Target, a putative quinol monooxygenase from Undibacterium arcticum: MNKFVLLVEFQVKPDDLTQFMDLVNANAHASVADEPGCLQFDVMQTLDDPCKVVLYEVYASENAFKEHMAMPHTQSFLAAGKPLVSGQKGLPMSRKAAPPIKHG

Starting design, an 80-residue minibinder: MEKNYDAQVFRFPDSVLILIIYDSGKVYNLDVEKEDGKYKKAKVTTLEKEIPEKDKEDIKEVVKEALGGEEPELEYHIVN

Here is the predicted structure of the unmutated complex.
Amino acid sequence: MNKFVLLVEFQVKPDDLTQFMDLVNANAHASVADEPGCLQFDVMQTLDDPCKVVLYEVYASENAFKEHMAMPHTQSFLAAGKPLVSGQKGLPMSRKAAPPIKHG
Amino acid sequence: MEKNYDAQVFRFPDSVLILIIYDSGKVYNLDVEKEDGKYKKAKVTTLEKEIPEKDKEDIKEVVKEALGGEEPELEYHIVN
């Protein structure tokens, strides 16, 4: 089965960036640590706008993503993060090709 | 109408996932799967220990709109 991929973009309020980064980093670590179906969870900031935070999330399946969304740590992050952002946009995708990863 | 929540819908071939986030920070996550070509039941998960009647009304409205008028039975599951 193809992996389920989600690209999420947050526009974070400038005064709240430090708090938001603490929250999203904790959620990213909890997701990878506590969810067998969360295969990857990268937290990124764009180079020209550090308040634009982008998440790259890879799940083993659609069901793994549904389980992630039901997790207490996920719902807690969404609840606490809501007032810290002025915008949010997600792009769900199916990964069609995954050439072998080079290990450095 | 000034709503105090936002809703985000994820559509899959045989299910719909709906995320409801209130301005207060309350979150409801809904997983609605097709059974026999119809959406009959929605599993609602939440951290809330009690679900106000107003929230149940909001959830029903969001689900009906997301499903093109179908009104599945809502099953509430509180996550600790």

The binder lays its β-strands against a helical stretch of the target running from Glu62 to Lys82, and reaches target strand residues including Phe4 and Pro92. The site mixes nonpolar side chains, such as Phe65, Met69 and Leu78, with the charged Lys66 and Lys82. All structures, and every verdict on whether an edit strengthens, weakens or preserves binding, come from computation rather than measurement. Edits refer to binder positions, and the starting design is the first lead.

## Design 1

D6P/F12H/L19I/V27T replaces a salt bridge to target Lys82 and residues lying against target Phe4, Glu62, Phe65 and Lys66 (Phe12), Met69 and Leu78 (Leu19), and Gln75, Leu78 and Ala79 (Val27). The design ranks worse, with no reliable binding pose. Proline in a strand and added polarity at packed positions are both plausible causes.

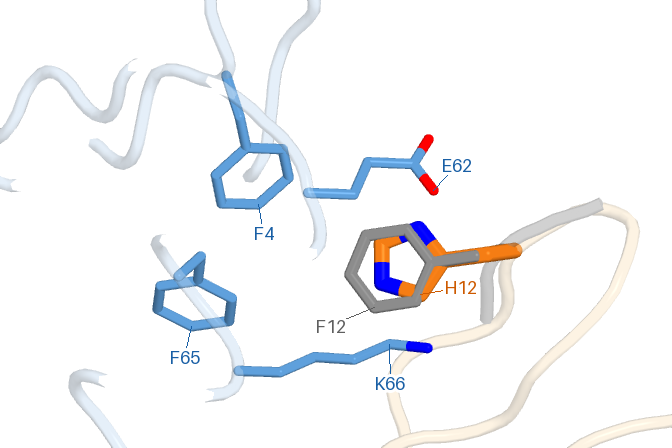
F12H, overlaid on the earlier pose, by target Phe4, Glu62, Phe65 and Lys66, with the old side chain gray, the new orange and the target blue. Throughout, dashed lines are the polar contacts of just the one model drawn; some don't hold up in repeat predictions, and the text doesn't count them.

## Design 2

In P13E/V44I/T45Y/L47K, Pro13 grazes target Glu62 and Val44 has no stable partner. Thr45 touches target Ala70, Leu47 touches Pro72, Gln75 and Ser76, and both hydrogen-bond to Gln75. Predicted binding is essentially unchanged, so the lead stays. None of the new residues holds a contact, but binder Gln8, Phe10 and Asp23 engage target Gln88, Leu6 and Lys82, respectively, perhaps compensating.

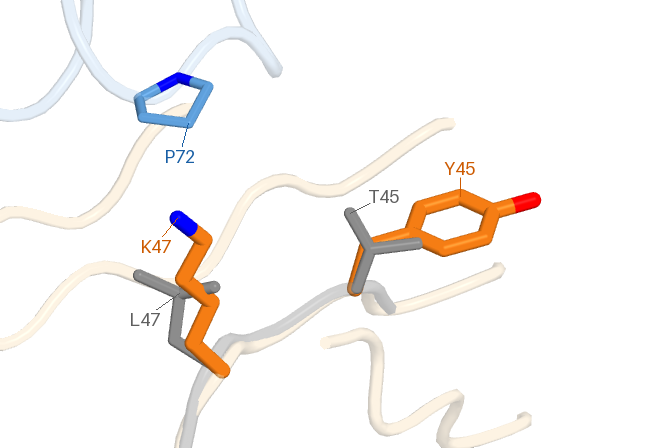
L47K and T45Y near target Pro72, with the old binder overlaid on the new pose.

## Design 3

L17I/V27M/E33D alters Leu17, which rests on target Phe65 and Met69, along with Val27 and the Glu33 salt bridge to target Lys66. Predicted binding is reduced, and the pose is uncertain. Reshaped packing or the shorter acid could be responsible.

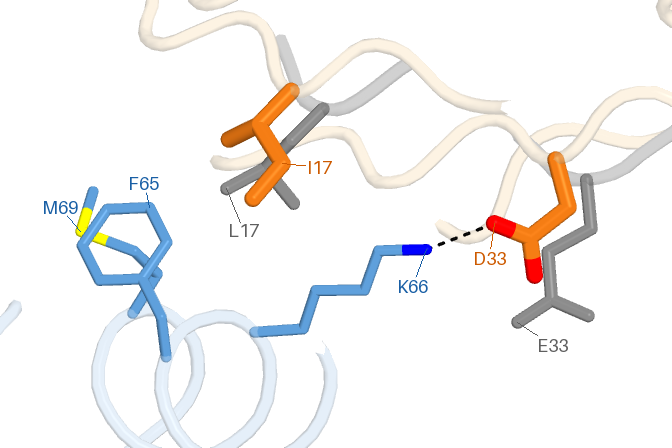
L17I and E33D beside target Phe65, Lys66 and Met69.

## Design 4

D31S removes an aspartate that lies against target Lys66 and forms a salt bridge with it. This edit alone is predicted to destabilize the complex, and no dependable pose emerges. Neutral serine cannot pair with the lysine's charge, which suggests that the salt bridge matters.

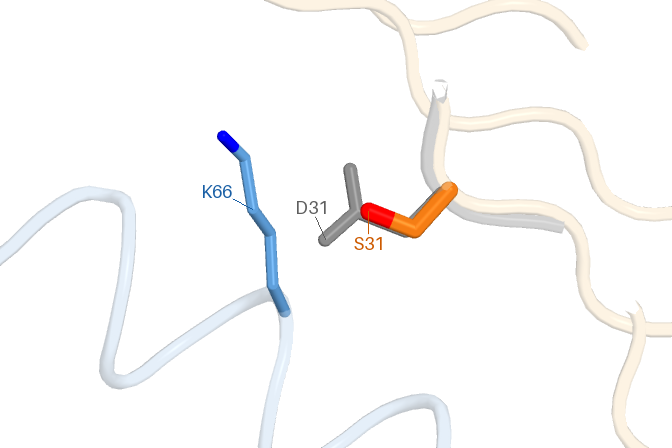
D31S next to target Lys66.

## Design 5

F12Y adds a hydroxyl to the ring nestled among target Phe4, Glu62, Phe65 and Lys66. The design ranks worse and cannot be placed with confidence. The pocket may lack room or a hydrogen-bonding partner for the hydroxyl.

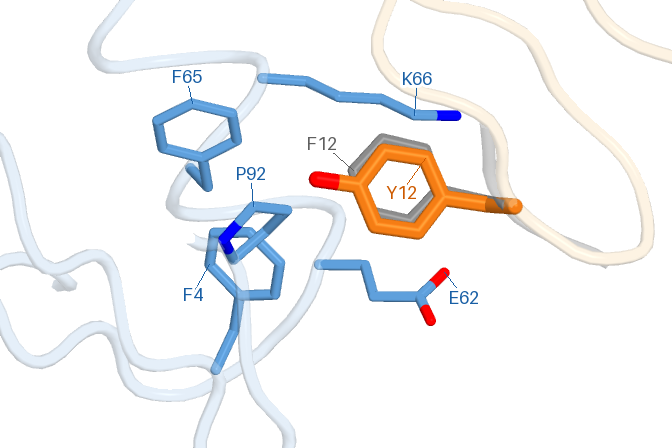
F12Y, overlaid on the earlier pose, among target Phe4, Glu62, Phe65, Lys66 and Pro92.

## Design 6

Y22E/V27W/N80M changes Val27 together with Tyr22 and Asn80, which only brush target Lys82 and Pro72, respectively. Predicted binding is reduced, with no trustworthy pose. Tryptophan may be too bulky against the target helix, although its effect is not isolated.

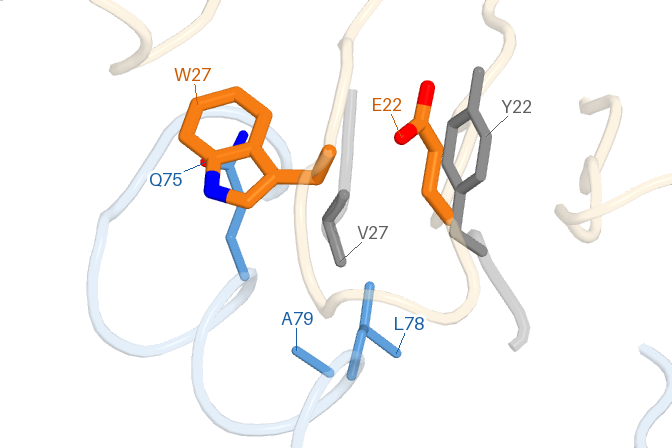
V27W and Y22E, with target Gln75, Leu78 and Ala79.

## Design 7

V79I enlarges a loop residue resting on target Pro72. The edit is predicted to stabilize the complex, and this design becomes the current lead. Ile79 keeps the proline contact, while binder Leu17 now reaches target Lys66 and binder Ile21 reaches target Leu78. The extra methylene may help the sheet settle more closely.

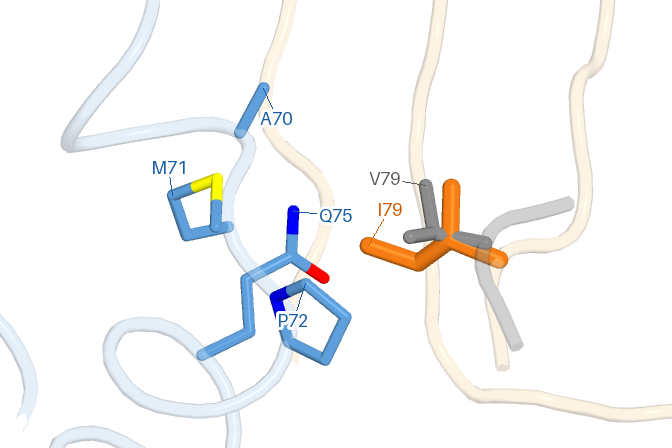
V79I near target Ala70, Met71, Pro72 and Gln75.

## Design 8

T45Y/T46S/E75D/I79K edits Thr45, hydrogen-bonded to target Gln75; Thr46, which grazes that residue; Glu75, which has no stable contact; and Ile79, on target Pro72. The design ranks worse than the current lead, and its pose is unresolved. Tyr45 appeared without net cost in design 2, so charged Lys79 against the proline is a likelier, though unproven, cause.

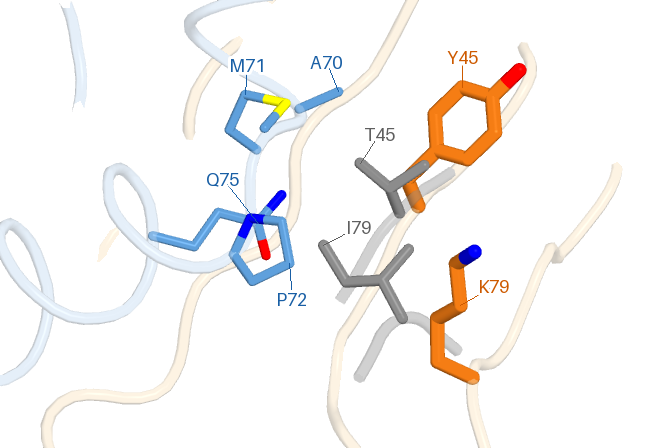
I79K and T45Y near target Ala70, Met71, Pro72 and Gln75.

## Design 9

Y76F removes the hydroxyl from a binder strand residue with no lasting target contact. Predicted binding is improved, and the edit is carried forward. Binder Phe76 also stays clear of the target, but Ile79 now touches target Gln75. The effect is probably indirect, and the contacts do not fully explain it.

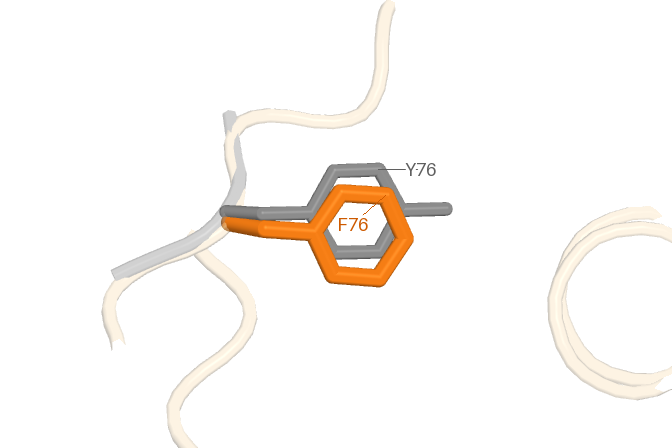
Y76F, with no target residue close enough to be drawn.

## Design 10

L17F/D23E/N29A/L47Q changes Leu17, on target Phe65, Lys66 and Met69; Asp23, at the fringe of target Lys82; Asn29, on target Met69; and Leu47, on target Pro72, Gln75 and Ser76. The design ranks better and becomes the current lead.

Phe17 keeps the leucine's partners, while Glu23 and Ala29 make only marginal contact. Gln47 gives up target Pro72, retains the packing and backbone hydrogen bond with Gln75, and hydrogen-bonds to the side chain and backbone of Ser76. Binder Thr45 trades its bond to target Gln75 for contact with Ala70. The larger ring and new polar bonds may both help, but neither is tested alone.

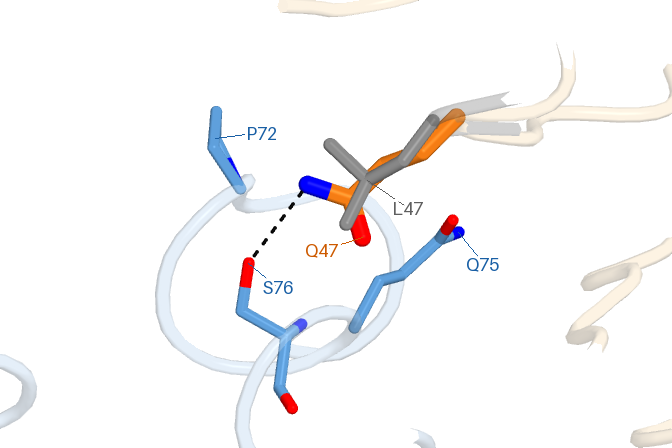
L47Q beside target Pro72, Gln75 and Ser76.

## Design 11

Q8E puts a charge on a strand residue that only skims target Gly90. Predicted binding is about the same, and the edit is not kept. Glu8 hydrogen-bonds to the Gly90 backbone, a gain perhaps offset by the cost of desolvating a carboxylate.

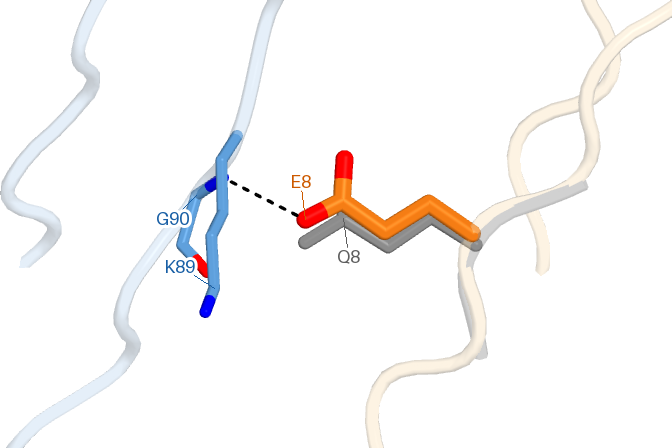
Q8E near target Lys89 and Gly90.

## Design 12

F12Y/Y22F/G25N/A29S combines the Phe12 pocket edit with changes at residues lightly touching target Lys82 (Tyr22), Ala79 and Lys82 (Gly25), and Met69 and Gln75 (Ala29). The design ranks far worse and lacks a credible pose. Tyr12, unfavorable alone in design 5, probably contributes.

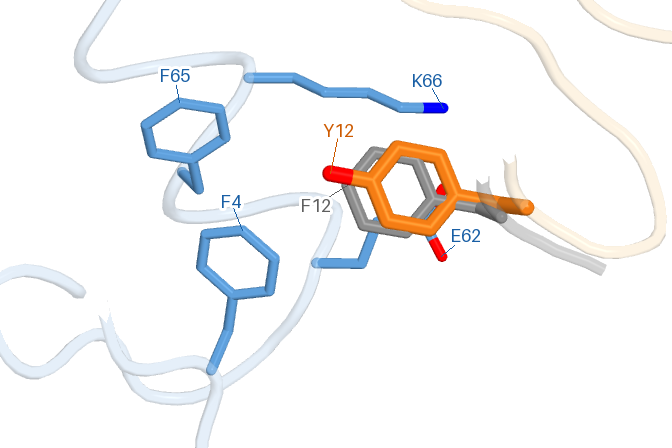
F12Y among target Phe4, Glu62, Phe65 and Lys66.

## Design 13

F17N substitutes a small amide for the ring covering target Phe65, Lys66 and Met69. Predicted binding is sharply reduced. Asn17 still touches Lys66 and Met69 but loses Phe65, and closer contact of binder Phe10 and Ala29 with Met69 does not compensate. This patch appears to need a nonpolar side chain that reaches Phe65, as leucine and phenylalanine do.

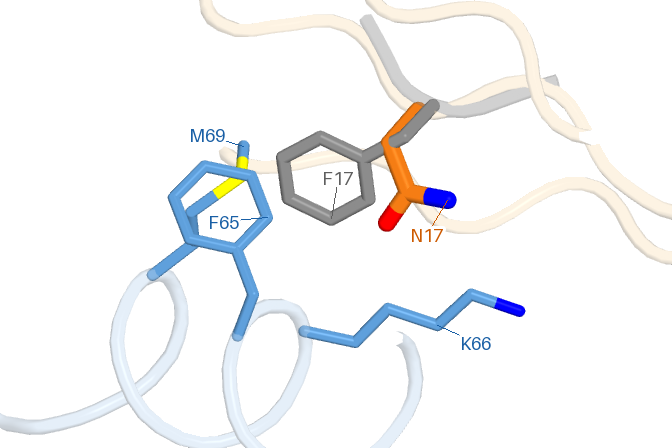
F17N against target Phe65, Lys66 and Met69.

## Design 14

D6N/Q8E/V27I/Q47E alters the Asp6 salt bridge to target Lys82, Gln8 near target Gly90, Val27 on the target helix, and Gln47, bonded to target Gln75 and Ser76. The combination is predicted to destabilize the complex substantially, leaving the pose in doubt. Q8E is neutral alone, so suspicion falls on the lost charge at 6, the added bulk at 27 or the loss of the amide donor at 47.

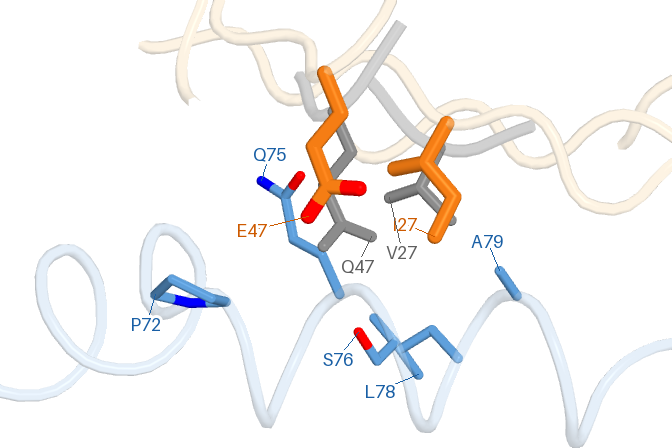
V27I and Q47E with target Pro72, Gln75, Ser76, Leu78 and Ala79.

## Design 15

D6E/Q8E/K56L lengthens the acid paired with target Lys82, revisits Gln8 near target Gly90, and replaces a helix lysine with no stable target contact. Predicted binding is improved, and these edits join the current lead. Glu6 keeps the salt bridge, Glu8 bonds to the Gly90 backbone, and Leu56 makes no steady contact. Because Q8E alone has little effect, the gain probably involves the other edits or the combination.

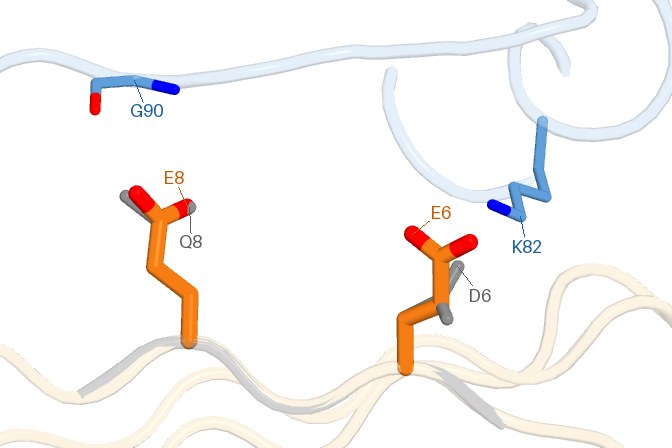
D6E and Q8E beside target Lys82 and Gly90.

## Design 16

F12I/P13L/L19Y/T45V changes Phe12 in its pocket, Pro13 near target Glu62, Leu19 on target Met69 and Leu78, and Thr45, which touches target Ala70 and has a backbone hydrogen bond with Gln75. The design ranks far worse, and no convincing pose is found. An underfilled pocket at 12 or crowding at 19 could account for this.

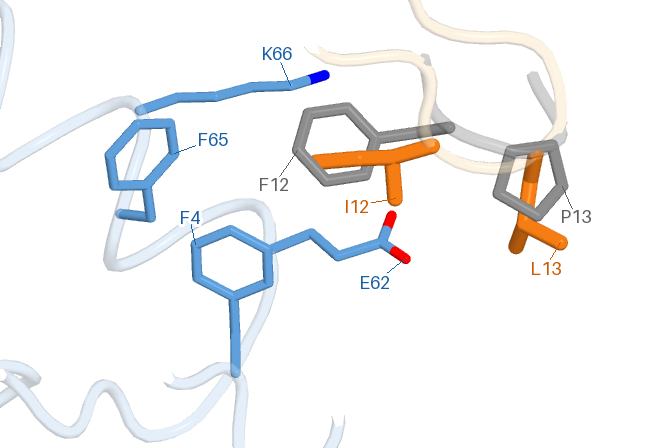
F12I and P13L, overlaid on the earlier pose, with target Phe4, Glu62, Phe65 and Lys66.

## What the target favors

Design 15 is the best overall. It carries D6E/Q8E/L17F/D23E/N29A/L47Q/K56L/Y76F/V79I, ranks far better than the start, and has a confidently predicted interface.

Final sequence: MEKNYEAEVFRFPDSVFILIIYESGKVYALDVEKEDGKYKKAKVTTQEKEIPEKDLEDIKEVVKEALGGEEPELEFHIIN

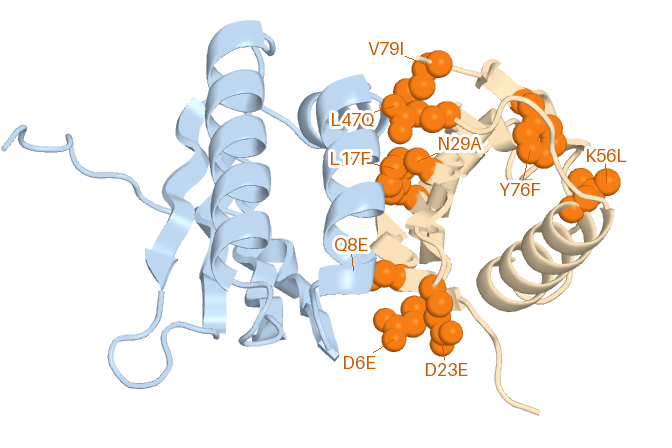
The final complex, with the target pale blue, the binder pale orange and side chains differing from the start as orange spheres.

The predictions favor a nonpolar binder core over target Phe65, Met69 and Leu78, made of Phe10, Phe12, Phe17, Leu19, Ile21 and Val27. Single edits argue against tyrosine at 12 and a small polar residue at 17. Every design that changes Leu19 or Val27 ranks worse, though always alongside other edits, so keeping both is the cautious choice.

Around this core, the predictions favor acids facing the target's lysines: Asp31 for Lys66, where serine is unfavorable, and aspartate or glutamate at 6 for Lys82. In the best design, binder Ser15 also hydrogen-bonds to target Lys66, and binder Glu8 to target Gly90. At the other edge, isoleucine is preferred to valine at 79 over target Pro72, and binder Gln47 suits target Gln75 and Ser76. The main things to avoid are added polarity in the core and loss of the charge pairs around it.